# Reading a minibinder interface on a Helicobacter DUF448 protein

The binder covers an arginine-rich surface of a DUF448 domain-containing protein from Helicobacter, where loops, strands and helices present positive charges beside aromatic and other nonpolar side chains. Nothing here is measured: every structure and outcome is a computed prediction.

Target sequence: MCVACRGRFLQHTLQRFQVTQNTLCVFSGVGRSFYICAQCYQDPKALRGVMKRYNIQQITESKGV

Starting binder, 94 residues: SSKRKRKKRANLSPAERAADEAIDILDFLEEDYAHNKELQKLIKKAKTAADKLDFKKTIKITEQIIAVAKANGHDVQANADFVIDIIDIYLANN

Folding the sequences together gives this model.
Amino acid sequence: MCVACRGRFLQHTLQRFQVTQNTLCVFSGVGRSFYICAQCYQDPKALRGVMKRYNIQQITESKGV
Amino acid sequence: SSKRKRKKRANLSPAERAADEAIDILDFLEEDYAHNKELQKLIKKAKTAADKLDFKKTIKITEQIIAVAKANGHDVQANADFVIDIIDIYLANN
């Protein structure tokens, strides 16, 4: 389930994230995590809602995609 | 499992809203595992605890759901963590 839209998706189509030091990071394999669907990740309004919920100040982008 | 009494929850406090959101996510998990009796029991207990605003119990049972599902080859951790995050965010603000 995407935490932004609460939509049901195939798990392998979802990106899995965690929050570390108020930064949205790709899930490391340890700790609490959540899914964001690709559509919501690229939607500034949906992503900002997630950032507000989790008190996220930054997003880690591995190559700035 | 029994259905929710939705109309009487329309005037929700922040605590009741957090519980209602948690129950909605647990309903999704219940549908995914309708044929798993052990998970069904745990999910029903978690929803009952949330309905009573017993958030400590709701979190504890939700962690049990993660462990039992993982032991049976099911990865529900991210969806179940969303339940816990909703509750933790509410508790942090109150």
């Amino acid at each position: 389930m995407c935490v932004a839209c609460r939509g049901r998706f195939l798990q392998h189509t979802l990106q899995r994230f965690q929050v570390t030091q108020n930064t949205l990071c790709v899930f490391s394999g340890v700790g609490r995590s959540f899914y964001i669907c690709a559509q919501c990740y690229q939607d500034p309004k949906a992503l900002r809602g997630v950032m507000k919920r989790y008190n996220i100040q930054q997003i880690t982008e591995s190559k700035g995609v | 499992s029994s259905k929710r009494k939705r109309k009487k929850r329309a005037n929700l406090s922040p605590a009741e809203r957090a519980a209602d959101e948690a129950i909605d996510i647990l309903d999704f998990l219940e549908e995914d595992y309708a044929h798993n009796k052990e998970l069904q029991k745990l999910i029903k207990k978690a929803k009952t605890a949330a309905d009573k605003l017993d958030f400590k119990k709701t979190i504890k049972i939700t962690e049990q759901i993660i462990a039992v599902a993982k032991a049976n080859g099911h990865d529900v951790q991210a969806n179940a963590d969303f339940v816990i995050d909703i509750i933790d965010i509410y508790l942090a603000n109150n």

The binder meets this surface mainly through helices 1 and 4. Each variant mutates the working design, meaning the best binder so far, and is compared with it.

## 1. A78V

Problem: How should A78V rank against the working design?

Solution: Far below it in predicted binding. Binder A78, on helix 4, nestles against target R16, F34 and Y35. With valine, no reliable bound arrangement emerges, suggesting that a branched side chain does not fit. Alanine stays.

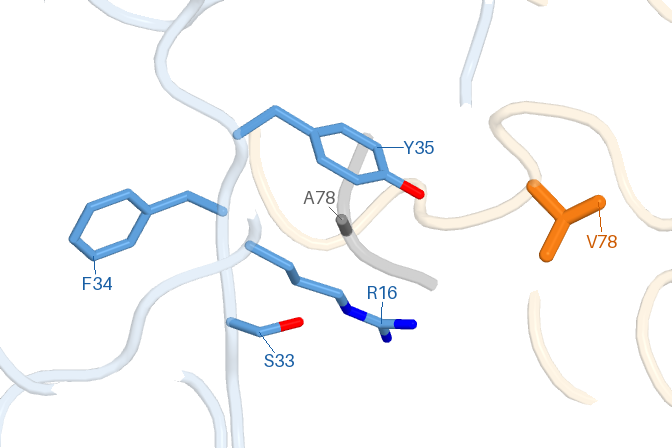
A78V overlaid on the earlier pose near target R16, S33, F34 and Y35, with the old side chain gray, the new orange and target residues blue. Each close-up shows one of several predicted models, with close polar atoms joined by dashes; the text counts only contacts that most of the models share.

## 2. D24E+N79D

Problem: Is D24E+N79D neutral for binding?

Solution: No, it is predicted to be beneficial, and both mutations are kept. On helix 1, the longer E24 forms a salt bridge with target R6, whereas D24 has no lasting contact. On helix 4, D79 keeps asparagine's hydrogen bond to the target M1 backbone and its contact with target Y35. Either extra reach or extra negative charge could help.

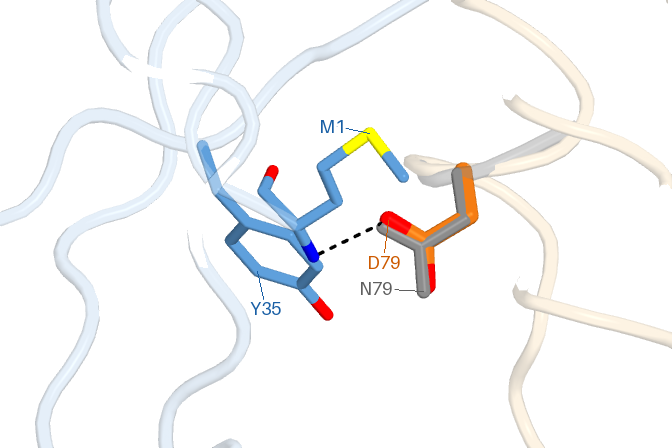
N79D beside target M1 and Y35.

## 3. F28E+D75W

Problem: Does F28E+D75W strengthen or weaken the complex?

Solution: It greatly weakens the modelled complex and is dropped. Binder F28, on helix 1, rests against target M1 and R8, while the binder's loop residue D75 pairs with target R16 and makes a backbone hydrogen bond to target Q11. The variant cannot be placed with confidence, and either mutation could be responsible.

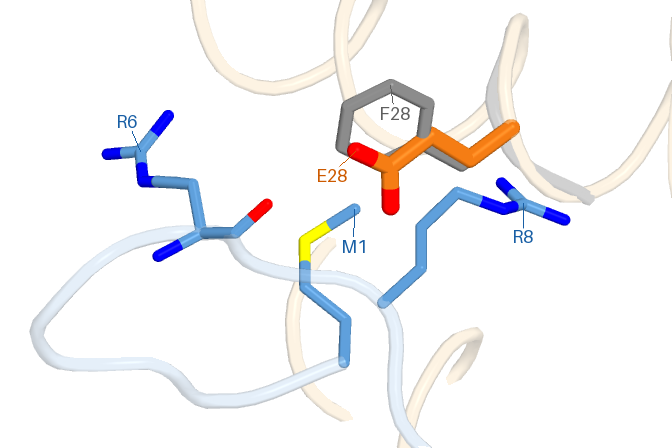
F28E overlaid on the earlier pose near target M1, R6 and R8.

## 4. I84M

Problem: Which way does affinity move with I84M?

Solution: Upward, in the prediction, so M84 is kept. This helix 4 position still lies against target R32 and adds a backbone hydrogen bond to it. Binder E21 also gains a salt bridge with target R53. Flexible, unbranched methionine may let the partners settle together more comfortably.

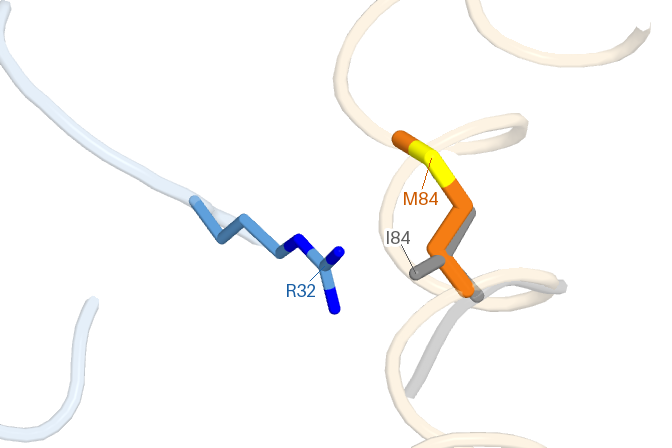
I84M beside target R32.

## 5. D81A

Problem: Should D81A be avoided?

Solution: Yes, predicted binding drops sharply. Alanine on helix 4 still touches target R32 but loses aspartate's hydrogen bond to the target S33 backbone, plausibly an anchor. Binder E21 also loses its bridge to target R53, and contacts gained elsewhere apparently fail to compensate. D81 stays.

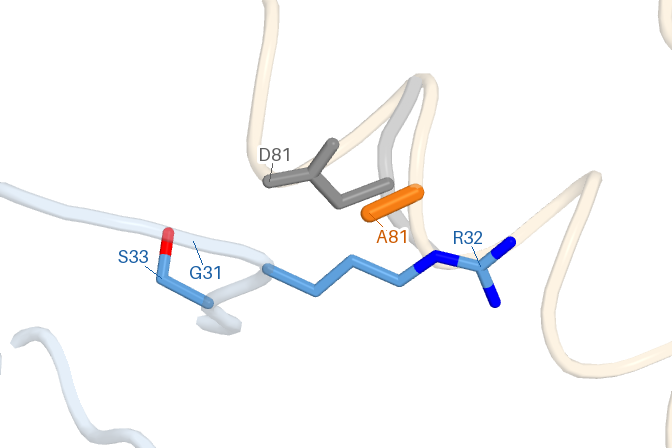
D81A beside target G31, R32 and S33.

## 6. E21Q

Problem: Where does E21Q rank against the working design?

Solution: Far below it in computed binding. E21, on helix 1, forms salt bridges with target R6 and R53, while glutamine only grazes R6. The two side chains are similar in size, so lost charge is the likely cause. E21 stays.

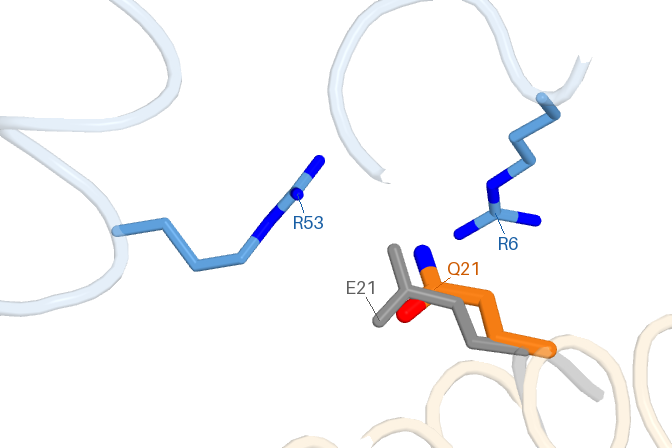
E21Q beside target R6 and R53.

## 7. F82V

Problem: Is F82V a neutral change?

Solution: Yes, predicted binding is about the same. F82, on helix 4, touches target M1, V3, R6 and R53; the smaller valine touches target V3 and F34. Binder E21 loses its bridge to target R6, but new contacts from binder D85 and I86 to target Y54 and R53, respectively, may offset the losses. The working design retains F82.

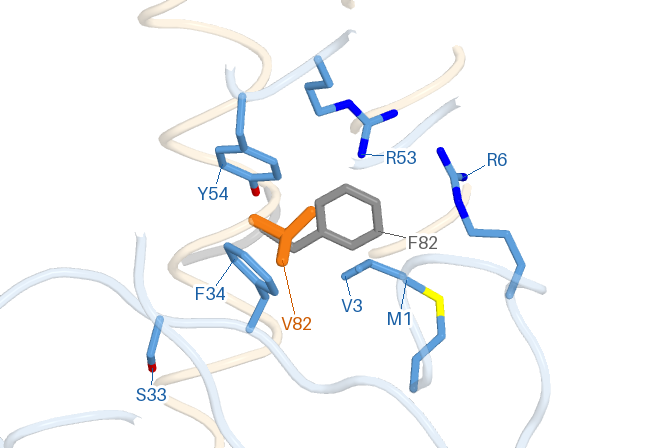
F82V among target M1, V3, R6, F34 and R53.

## 8. E21D+A78Q

Problem: Does E21D+A78Q strengthen or weaken the complex?

Solution: It is predicted to weaken it severely, leaving no dependable pose. Aspartate shortens the acid that reaches target R6 and R53, and glutamine may crowd alanine's site against target R16, F34 and Y35. Their effects cannot be separated, and neither is kept.

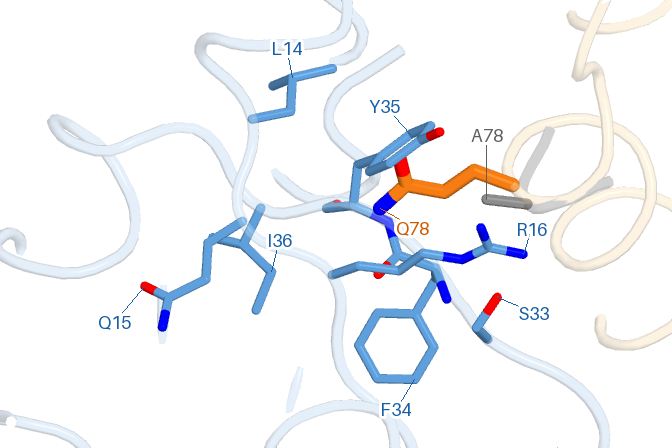
A78Q overlaid on the earlier pose near target R16, F34 and Y35.

## 9. D75L

Problem: In which direction does D75L move affinity?

Solution: Steeply downward, as modelled. Leucine in this loop only brushes target Q11, giving up the backbone hydrogen bond there and the salt bridge with target R16. Binder A78 also loses contact with target F34, so aspartate may help seat the neighboring helix. D75 stays.

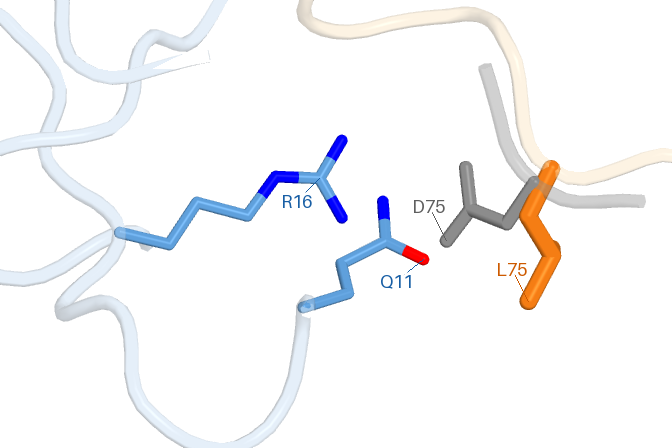
D75L beside target Q11 and R16.

## 10. I25V

Problem: Should I25V be avoided?

Solution: No, it boosts predicted binding and is kept. Both side chains reach from helix 1 to target M1, and binder E21 now also leans against target R6. The smaller nonpolar residue may fit more easily, though the contacts explain little.

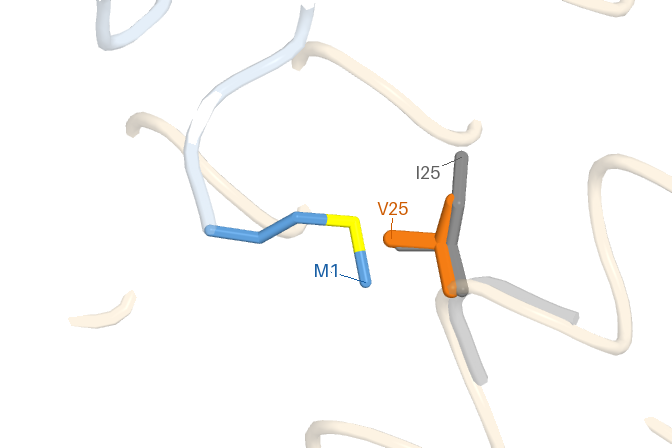
I25V beside target M1.

## 11. D81S+F82W

Problem: How does D81S+F82W rank against the working design?

Solution: Far below it in expected binding, so both are discarded. Serine preserves the contacts with target R32 and S33 but removes a negative charge. The bulkier tryptophan gains target C2 and loses target R53, which also loses its bridge to binder E21. Charge, bulk or both could be at fault.

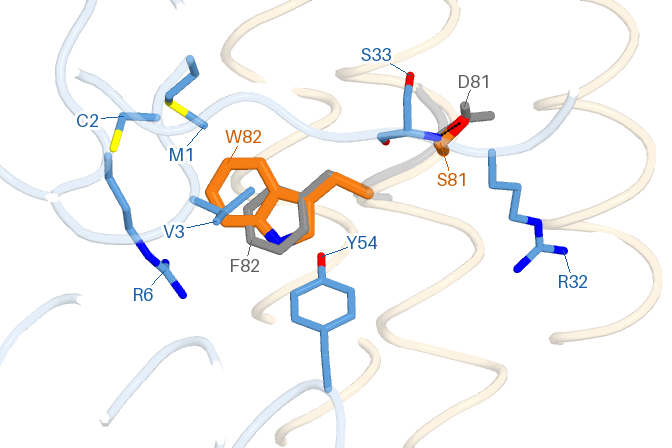
D81S+F82W among target M1, C2, V3, R6, R32 and S33.

## 12. D81A+I86V

Problem: Is D81A+I86V neutral for binding?

Solution: No, it is predicted to be highly detrimental and is dropped. Binder position 81 trades target R32 and S33 for Y35, while position 86, also on helix 4, only skims target R53 either way. Binder E21, D75 and A78 each lose a contact. D81A alone does badly in variant 5, making it the likelier cause.

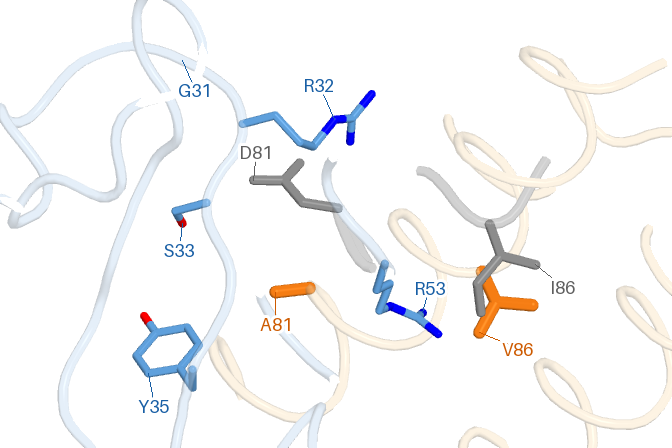
D81A+I86V among target R32, S33, Y35 and R53.

## 13. V25R

Problem: Does V25R strengthen or weaken the complex?

Solution: It weakens the predicted complex drastically. Valine sits against target M1, whereas the arginine variant finds no convincing placement. A long, positive side chain probably suits neither that nonpolar contact nor the arginine-rich surroundings. V25 stays.

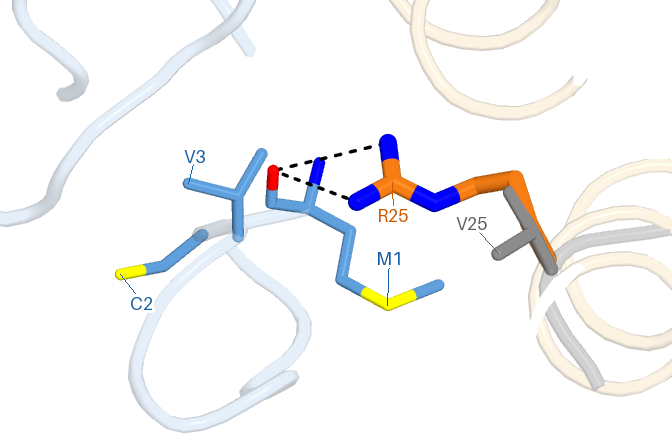
V25R near target M1, C2 and V3.

## 14. E21D+A78D

Problem: Which way does affinity move with E21D+A78D?

Solution: Far downward, by prediction, with the binding geometry left uncertain. The shorter D21 may struggle to reach target R6 and R53, while D78 puts bulk and charge where alanine meets target R16, F34 and Y35. Neither is tested alone, and neither is kept.

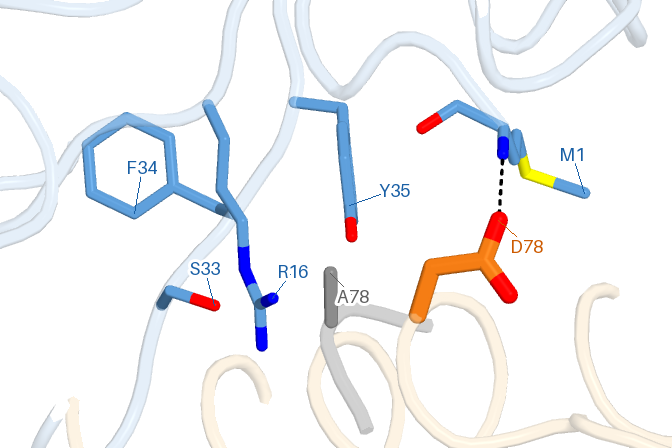
A78D near target R16, F34 and Y35.

## 15. K45R+V76A

Problem: Should K45R+V76A be avoided?

Solution: No, computed binding improves, and both are kept. Neither position 45 on helix 2 nor position 76 on helix 4 touches the target consistently, before or after. Binder Q77 gains a hydrogen bond to the target G31 backbone, but that bond also appears in poorer variants, so the contacts leave the gain unexplained.

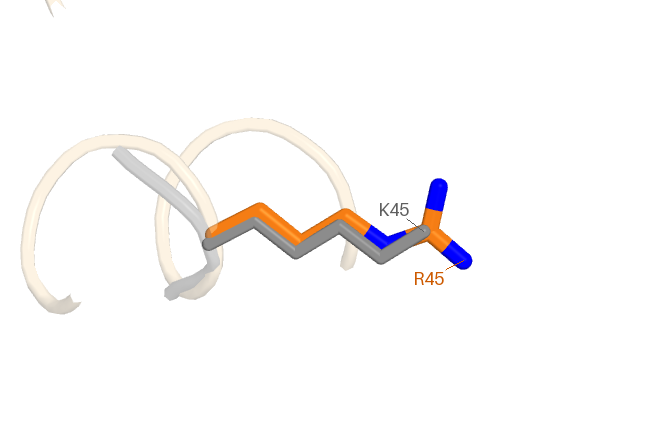
K45R, with no target residue close enough to draw.

## 16. F28W+D88E

Problem: Where does F28W+D88E rank against the working design?

Solution: Below it in predicted binding, so neither is kept. W28 still meets target M1 and R8, and E88 on helix 4 still pairs with target R32. Binder D81 and D85 gain polar contacts, while binder Q77 and M84 lose hydrogen bonds. One or both larger side chains may shift the fit.

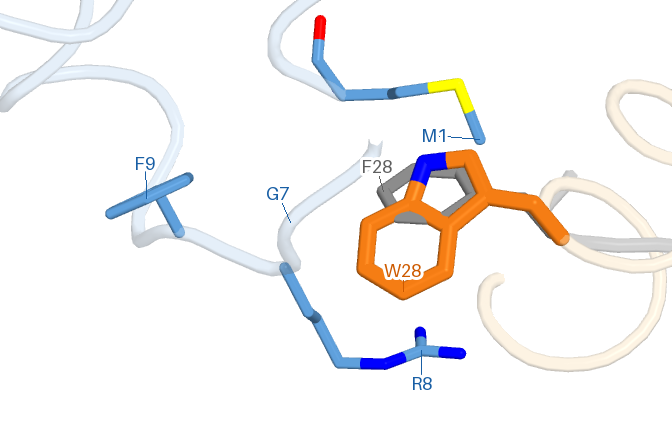
F28W beside target M1, G7, R8 and F9.

## What the target wants

The best design carries D24E+I25V+K45R+V76A+N79D+I84M. It ranks far above the start in predicted binding, and its interface is modelled with confidence.

Final sequence: SSKRKRKKRANLSPAERAADEAIEVLDFLEEDYAHNKELQKLIKRAKTAADKLDFKKTIKITEQIIAVAKANGHDAQADADFVMDIIDIYLANN

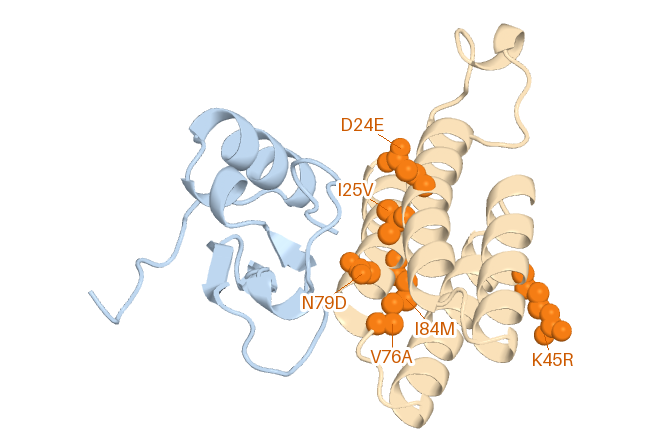
The final complex, with the target pale blue, the binder pale orange and side chains that differ from the start as orange spheres.

The predictions favor acidic binder residues facing the target's arginines: E21 and E24 at target R6, with E21 also reaching target R53; E31 and D32 at target R8; D75 at target R16; and D81, D85 and D88 around target R32. Single mutations support the acids at 21, 75 and 81 most directly.

Among these charges, they favor nonpolar side chains of suitable size: tiny alanine at binder position 78, compact valine at 25 and flexible methionine at 84. Phenylalanine serves at 28, though its replacements are tested only in pairs, and 82 accepts phenylalanine or valine. The clearest things to avoid are enlarging position 78, placing arginine at 25 and removing the charge at 21, 75 or 81.